The target is a DUF7768 domain-containing protein.

Target sequence: MKKVYICSPYRPTGQNPEAERKRNVEKAQTACRLAIDAGYLPLAPHLYFTQMLNDDELFERFLGMAYGSLWLDEADEMWVIGTELSDGMKQELEYARKKNIPVTMKKV

Starting nanobody, numbered sequentially along the chain: EVQLVESGGGQVETGGSLRLSCQASGSLSSILFVAWFRQRPGKEREFVATILIRYGYTTYGSSVKGRFTISRDNAKSTVYLQMNSLKPEDTAVYYCYALQGARQSWGQGTQVTVSS

Folding the sequences together gives this model.
Amino acid sequence: MKKVYICSPYRPTGQNPEAERKRNVEKAQTACRLAIDAGYLPLAPHLYFTQMLNDDELFERFLGMAYGSLWLDEADEMWVIGTELSDGMKQELEYARKKNIPVTMKKV
Amino acid sequence: EVQLVESGGGQVETGGSLRLSCQASGSLSSILFVAWFRQRPGKEREFVATILIRYGYTTYGSSVKGRFTISRDNAKSTVYLQMNSLKPEDTAVYYCYALQGARQSWGQGTQVTVSS
């Protein structure tokens, strides 16, 4: 079964951070459902590690990012959700390109 | 347990540059990330920069972004902090930090003094 890394925003950037975070989570969940329906195993570290690690605490954020990077190493493909890339998404995309991981842009 | 040794601190004039080194006692490949922190006189320890060893992904504190660059040399098991355009407010003891699995390690610190 092919594994697809879901590259999408998590951290809010605007004036309404709680609503933005909720919207970002919903988009990531929708992308994971599209992956399941297409026969993929979705990998979404930002949906998973933020449940156990406080992304607002510096060391916990770095730990979550480090674990997420190990999941990216296991991916066969990457789906980039949306057209505006956060700094974290840009670095994930750069890494995927270096590893020659196929990248697909998806809208949800 | 990884041992960390900082070096490269010293005294420099405003606008000058210094490069700090953090040498690890083993391969960097077992380390999740390395970070630099600093403690300014009378202040609490604050984040400066970090690098995720596997990716080379870097993040900077807002007060140093654009002036400082963190990097690594896996062959030398060393992480560097290049500090440019130094200001008196950069005067601090700089500490190297590593997370290896669940184990945290701190260096003993190196003094950086930026004179007016």

The structures and binding effects described here, however plausible, are predictions and have not been measured.

The first step makes L52Y in the binder's CDR2, where leucine rests against target A66. When the change is modeled, the stability of the complex is essentially unaffected, and the starting design remains the reference. Tyrosine also reaches target F62 and M65, while binder T58 and K65 gain a backbone hydrogen bond to target Q91 and a salt bridge to target D87, respectively. These additions bring no evident benefit.

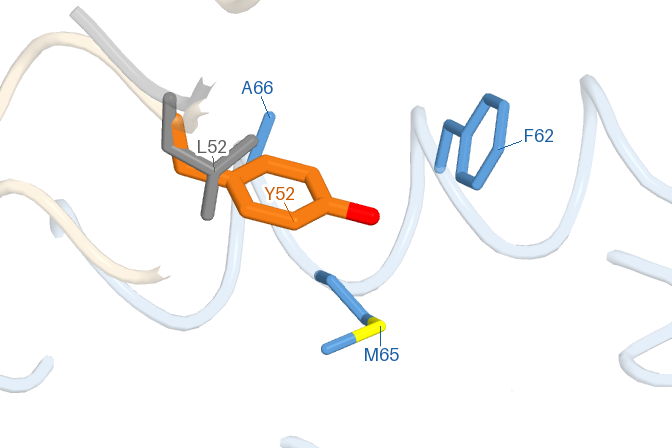
L52Y beside target F62, M65 and A66, with the old side chain gray, the new one orange and target residues blue. Throughout, dashed lines are the polar contacts of just the one model drawn; the text goes by what most predictions agree on, which may be fewer bonds.

Y97F changes a CDR3 tyrosine that lies against target F59. Against the reference, it likely ties on binding. Phenylalanine keeps the contact and binder T59 picks up target F62, suggesting that the hydroxyl is dispensable.

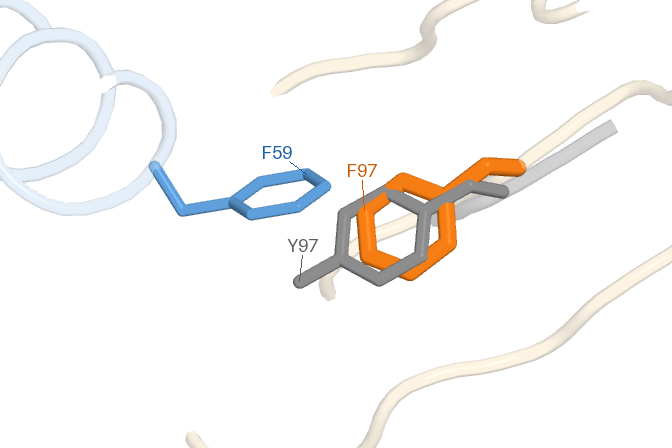
Y97F with target F59.

Also in CDR3, L99I replaces a leucine that only grazes target L63. The predicted affinity stays about where it was. Isoleucine is equally peripheral, which probably explains the indifference; binder T59 again meets target F62.

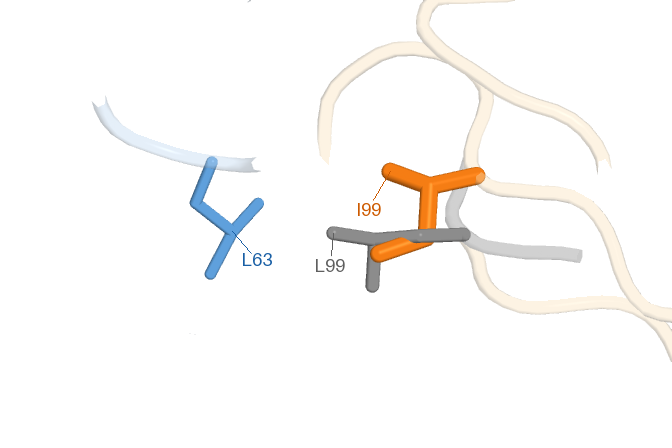
L99I with target L63.

R54W+Y55W alters two CDR2 residues: R54 contacts target L70 and forms a salt bridge with D73, while Y55 lies against target S69, L72 and Y95. The modeled complex seems about as tightly bound. W54 keeps L70 but loses the salt bridge, and W55 retains the tyrosine's partners. Binder Y57 gains target G88 and binder T58 bonds to target Q91, so gains may offset the loss.

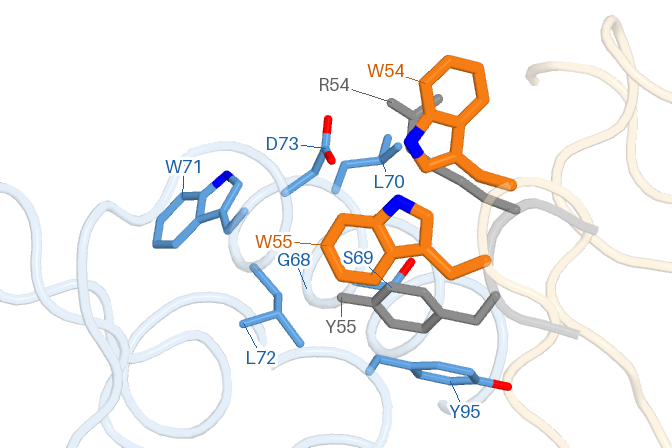
R54W+Y55W among target residues including S69, L70, L72, D73 and Y95.

T58F replaces a CDR2 threonine in marginal contact with target Q91. The predicted effect is inconsequential. F58 makes a backbone hydrogen bond to Q91, an interaction that does not use its ring.

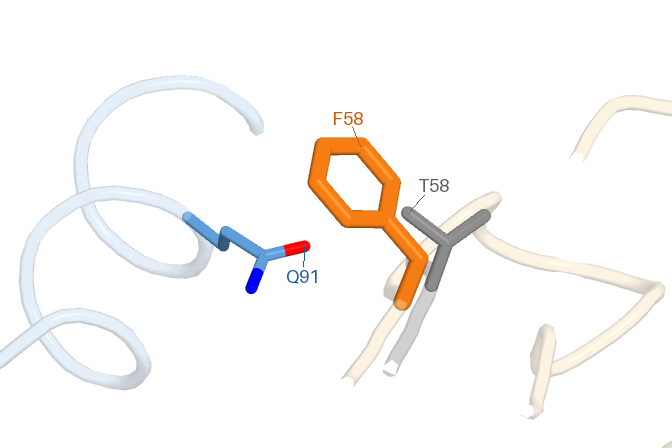
T58F with target Q91.

T58N puts another small polar residue in place of the same threonine near target Q91. In the model, the complex is about as stable as before. Asparagine also just brushes Q91, consistent with little direct role for this side chain.

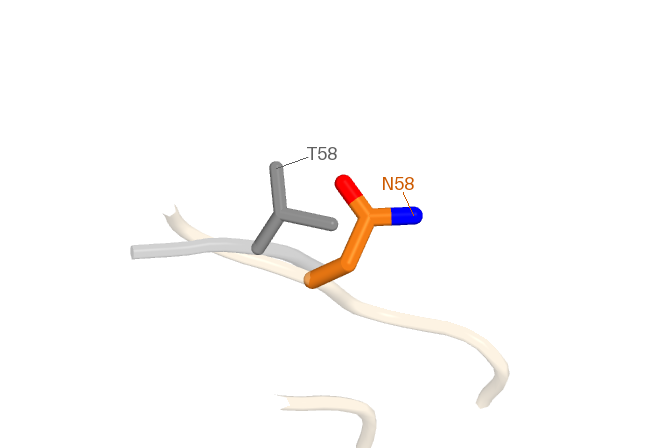
T58N, with no target residue close enough to be drawn.

F33D+L52W changes the CDR1 phenylalanine that meets target F62 and the CDR2 leucine that meets target A66. Against the reference, the pair likely loses on binding and is dropped. The variant cannot be placed reliably on the target. A charge beside F62 or excess bulk beside A66 could be responsible, but neither is tested alone.

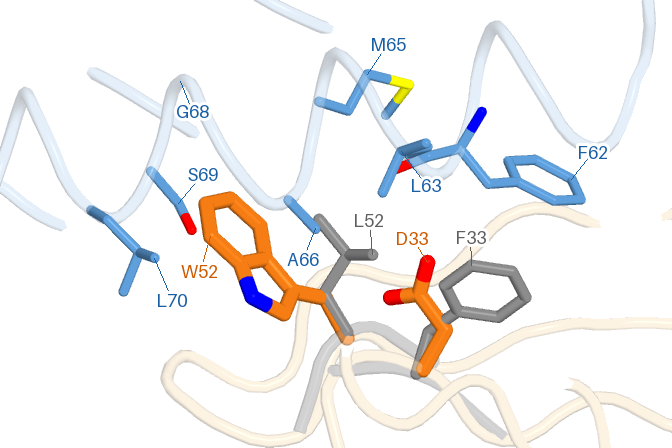
F33D+L52W laid onto the earlier design's pose, near target residues including F62, M65 and A66.

Y57F removes the hydroxyl from a CDR2 tyrosine that contacts target M65 and Q91. The predicted affinity rises sharply, and this variant becomes the reference. F57 leaves M65 and settles among target S69, L72, Q91, E92 and Y95. Binder Y55 gains target L70, and the links from binder T58 to target Q91 and binder K65 to target D87 appear. Without a hydroxyl to solvate, the ring can probably sit more snugly against L72 and Y95.

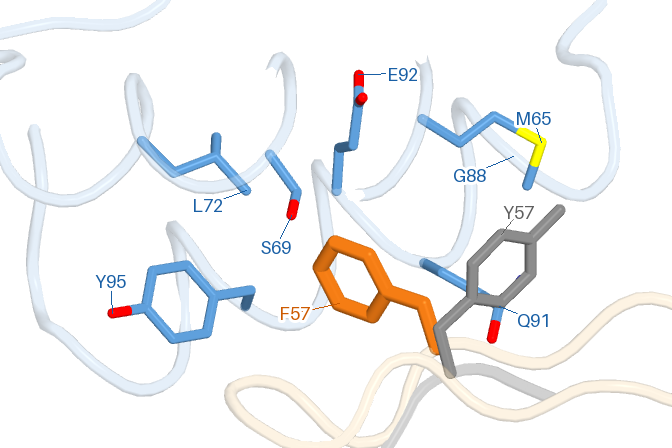
Y57F with target M65, S69, L72, G88, Q91, E92 and Y95.

F57I+Y97L makes two aromatic residues aliphatic: F57, in its site around target L72 and Y95, and Y97, against target F59. The modeled complex seems much more loosely bound, so the reference stands. I57 retains only Q91, L97 scarcely reaches F59, and the binder shifts, with framework F37 and F47 losing target L58 and F62, respectively. Branched side chains may fill these sites less well than flat rings, though the two changes cannot be separated.

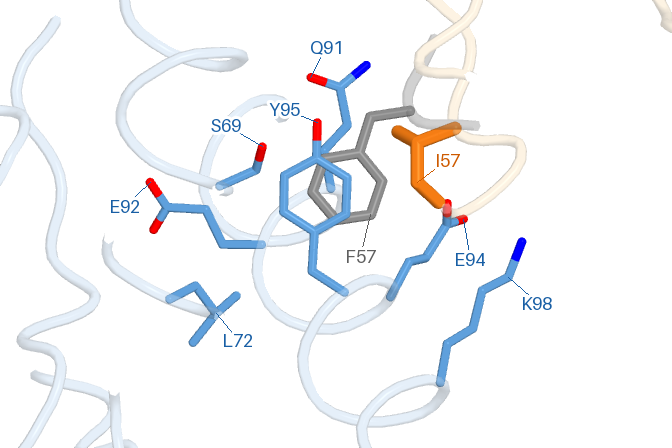
F57I with target residues including L72, Q91, E92 and Y95.

T58G removes the side chain from the residue whose backbone now bonds to target Q91. The predicted effect is strongly detrimental, and the change is discarded. The hydrogen bond survives, but neighboring F57 loses target L72 and E92. Since phenylalanine and asparagine are tolerated here in the starting design, glycine's flexibility may be what unsettles the adjacent ring.

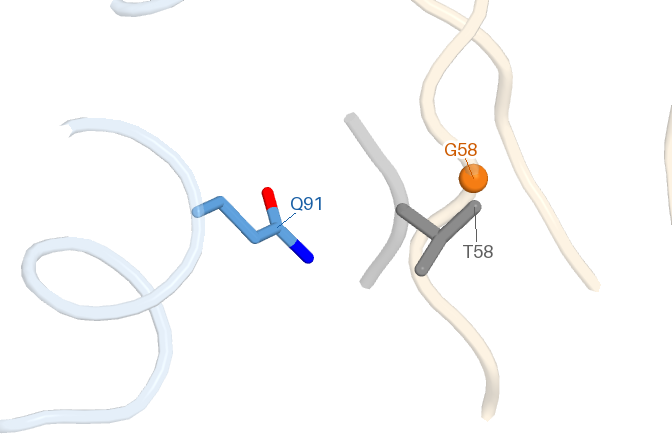
T58G with target Q91.

F57R+T59K puts positive charges in place of the ring beside target L72 and Y95 and a CDR2 threonine that skims target R61 and M65. When the pair is modeled, the complex is greatly destabilized, and neither change is kept. R57 hydrogen-bonds to target S69 and forms a salt bridge with D73, and K59 meets M65. However, the binder moves, and its L52 loses target M65 and A66 while its F47 loses target L58. The new polar bonds apparently fail to repay the disturbed packing.

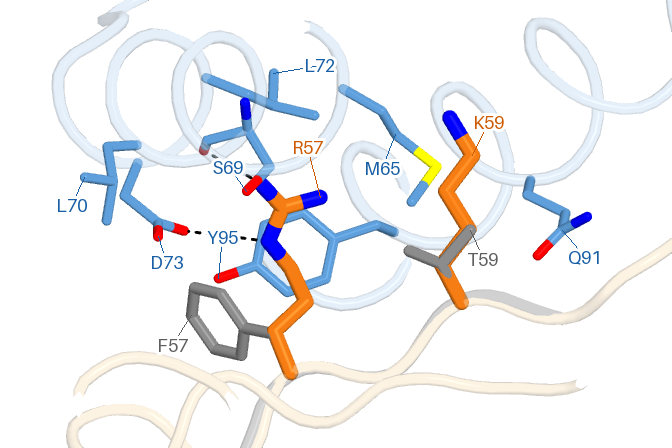
F57R+T59K, with the old binder laid onto the new pose, near target residues including M65, S69, D73 and Y95.

T50L+R103S changes a CDR2 threonine against target F62 and a CDR3 arginine with no persistent target contact. Against the reference, the pair likely wins on binding, and both changes are carried forward. L50 still meets F62, and S103 likewise has no steady partner. Leucine plausibly suits the aromatic surface better, but an indirect effect of removing the arginine cannot be excluded.

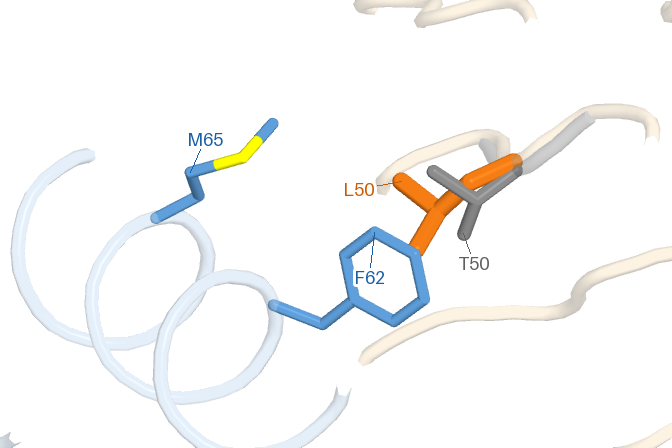
T50L with target F62 and M65.

Y55Q replaces a tyrosine that now contacts target S69, L70, L72, D73 and Y95, with hydrogen bonds to D73 and the S69 backbone. The predicted affinity rises, making this the new reference. Glutamine gives up L70 and L72 but keeps those bonds and adds another to the S69 side chain. Its amide, able to both donate and accept hydrogen bonds, may match this polar spot better than the bulkier ring.

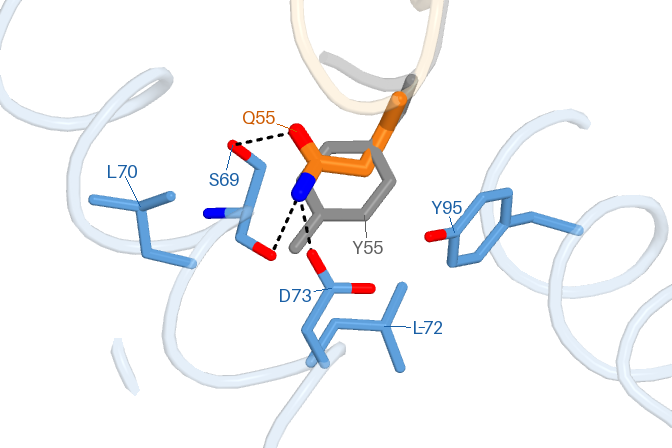
Y55Q with target S69, L70, L72, D73 and Y95.

F57Y restores the hydroxyl to the ring that sits among target S69, L72, Q91, E92 and Y95. The modeled complex seems far more loosely bound, so phenylalanine stays. Tyrosine keeps the other partners but loses L72. As in the starting design, the hydroxyl appears to keep the ring away from that leucine.

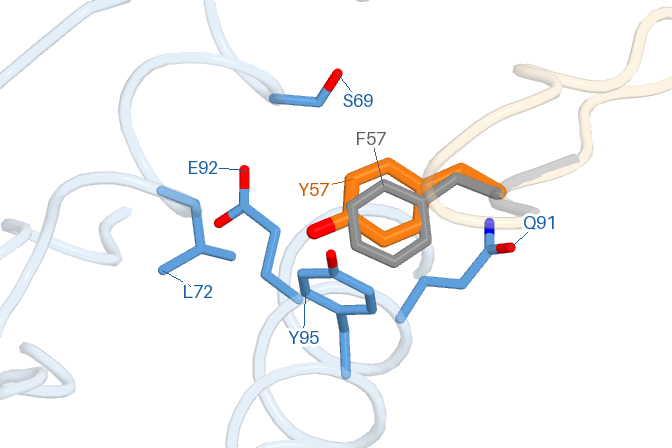
F57Y with target S69, L72, Q91, E92 and Y95.

Q55I substitutes a hydrocarbon side chain for the amide bonded to target S69 and D73. The predicted effect is detrimental, and the reference is unchanged. Isoleucine still touches S69 and Y95 but makes none of the hydrogen bonds, the likely cause. Binder F57 also loses target S69, while binder T59 gains target M65.

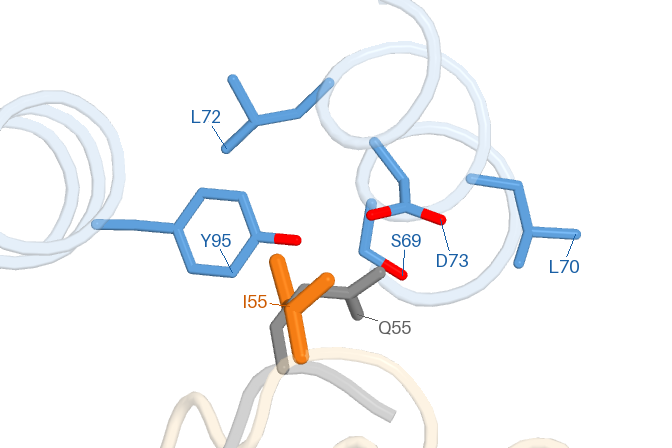
Q55I with target S69, L70, L72, D73 and Y95.

Q55L places leucine at the same position, where glutamine bonds to target S69 and D73. In the model, the complex is strongly destabilized, so glutamine is retained. L55 contacts target S69, E92 and Y95 without hydrogen bonds, and the binder shifts: its F33 and F47 lose target F62, and its F37 loses target L58. The polar bonds may therefore help hold the whole interface in register.

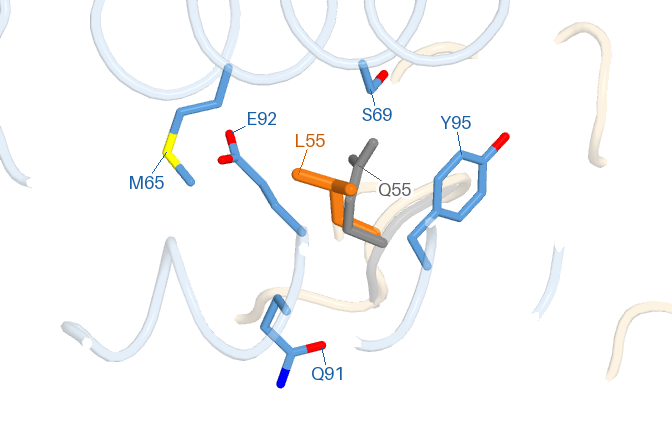
Q55L, with the old binder laid onto the new pose, near target M65, S69, Q91, E92 and Y95.

L32I+T58E changes a CDR1 leucine lightly touching target L63, A66 and L70, and the threonine whose backbone bonds to target Q91. Against the reference, the pair likely loses on binding and is not kept. I32 grazes only A66, E58 preserves the backbone bond, and binder L52 loses target M65. These small differences do not show which change is responsible.

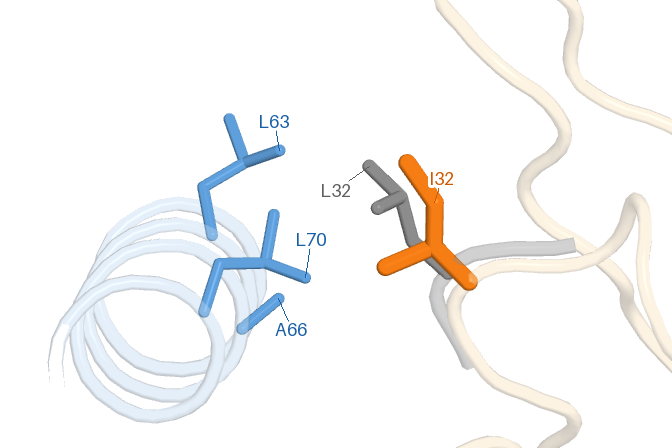
L32I with target L63, A66 and L70.

F57H puts a smaller, polar ring in place of the phenylalanine among target S69, L72, Q91, E92 and Y95. The predicted affinity falls, and the reference stands. Histidine gains a hydrogen bond to the Q91 backbone but loses S69 and L72, again suggesting that nonpolar contact with L72 matters more than an added polar bond.

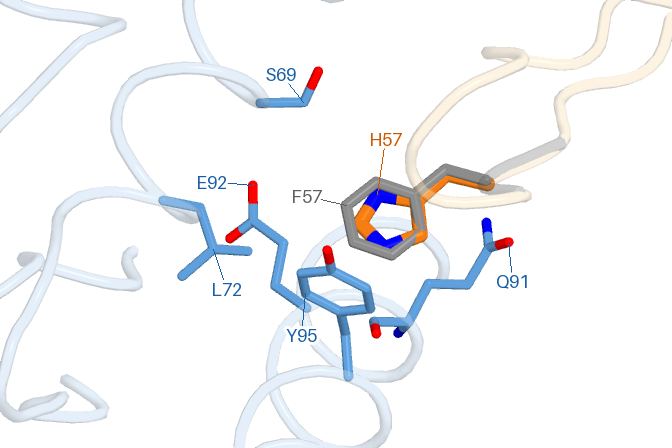
F57H with target S69, L72, Q91, E92 and Y95.

The best design carries T50L+Y55Q+Y57F+R103S. It has a confidently modeled interface and is predicted to bind far better than the starting nanobody.

Final sequence: EVQLVESGGGQVETGGSLRLSCQASGSLSSILFVAWFRQRPGKEREFVALILIRQGFTTYGSSVKGRFTISRDNAKSTVYLQMNSLKPEDTAVYYCYALQGASQSWGQGTQVTVSS

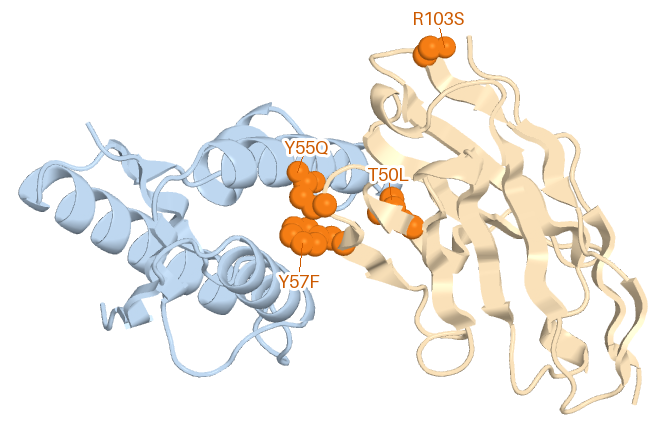
The final complex, with the target pale blue, the binder pale orange and the side chains that differ from the start shown as orange spheres.

The predictions favor a binder that covers this helical surface with nonpolar side chains and places polar groups selectively. Target L58, F59 and F62 are covered by binder F33, F37, F47, L50, Y97 and W106, with phenylalanine also tolerated at 97, while binder L52 meets target M65 and A66. Leucine at 50 is supported only together with R103S.

The clearest preferences are in CDR2. Position 57 favors phenylalanine, reaching target L72 and Y95, and position 55 favors glutamine, hydrogen-bonded to target S69 and D73. Position 58 bonds to target Q91 through its backbone but appears to need a side chain to support F57. Salt bridges from binder R54 to target D73 and binder K65 to target D87 complete the interface, though neither is shown to be essential.

The models argue against tyrosine or histidine at 57, isoleucine or leucine at 55, and glycine at 58. Isoleucine or arginine at 57 and aspartate at 33 also fare poorly, but only paired changes test them. Extra contacts alone do not predict tighter binding, especially when they come with a shift that disturbs the packing around target L58 and F62.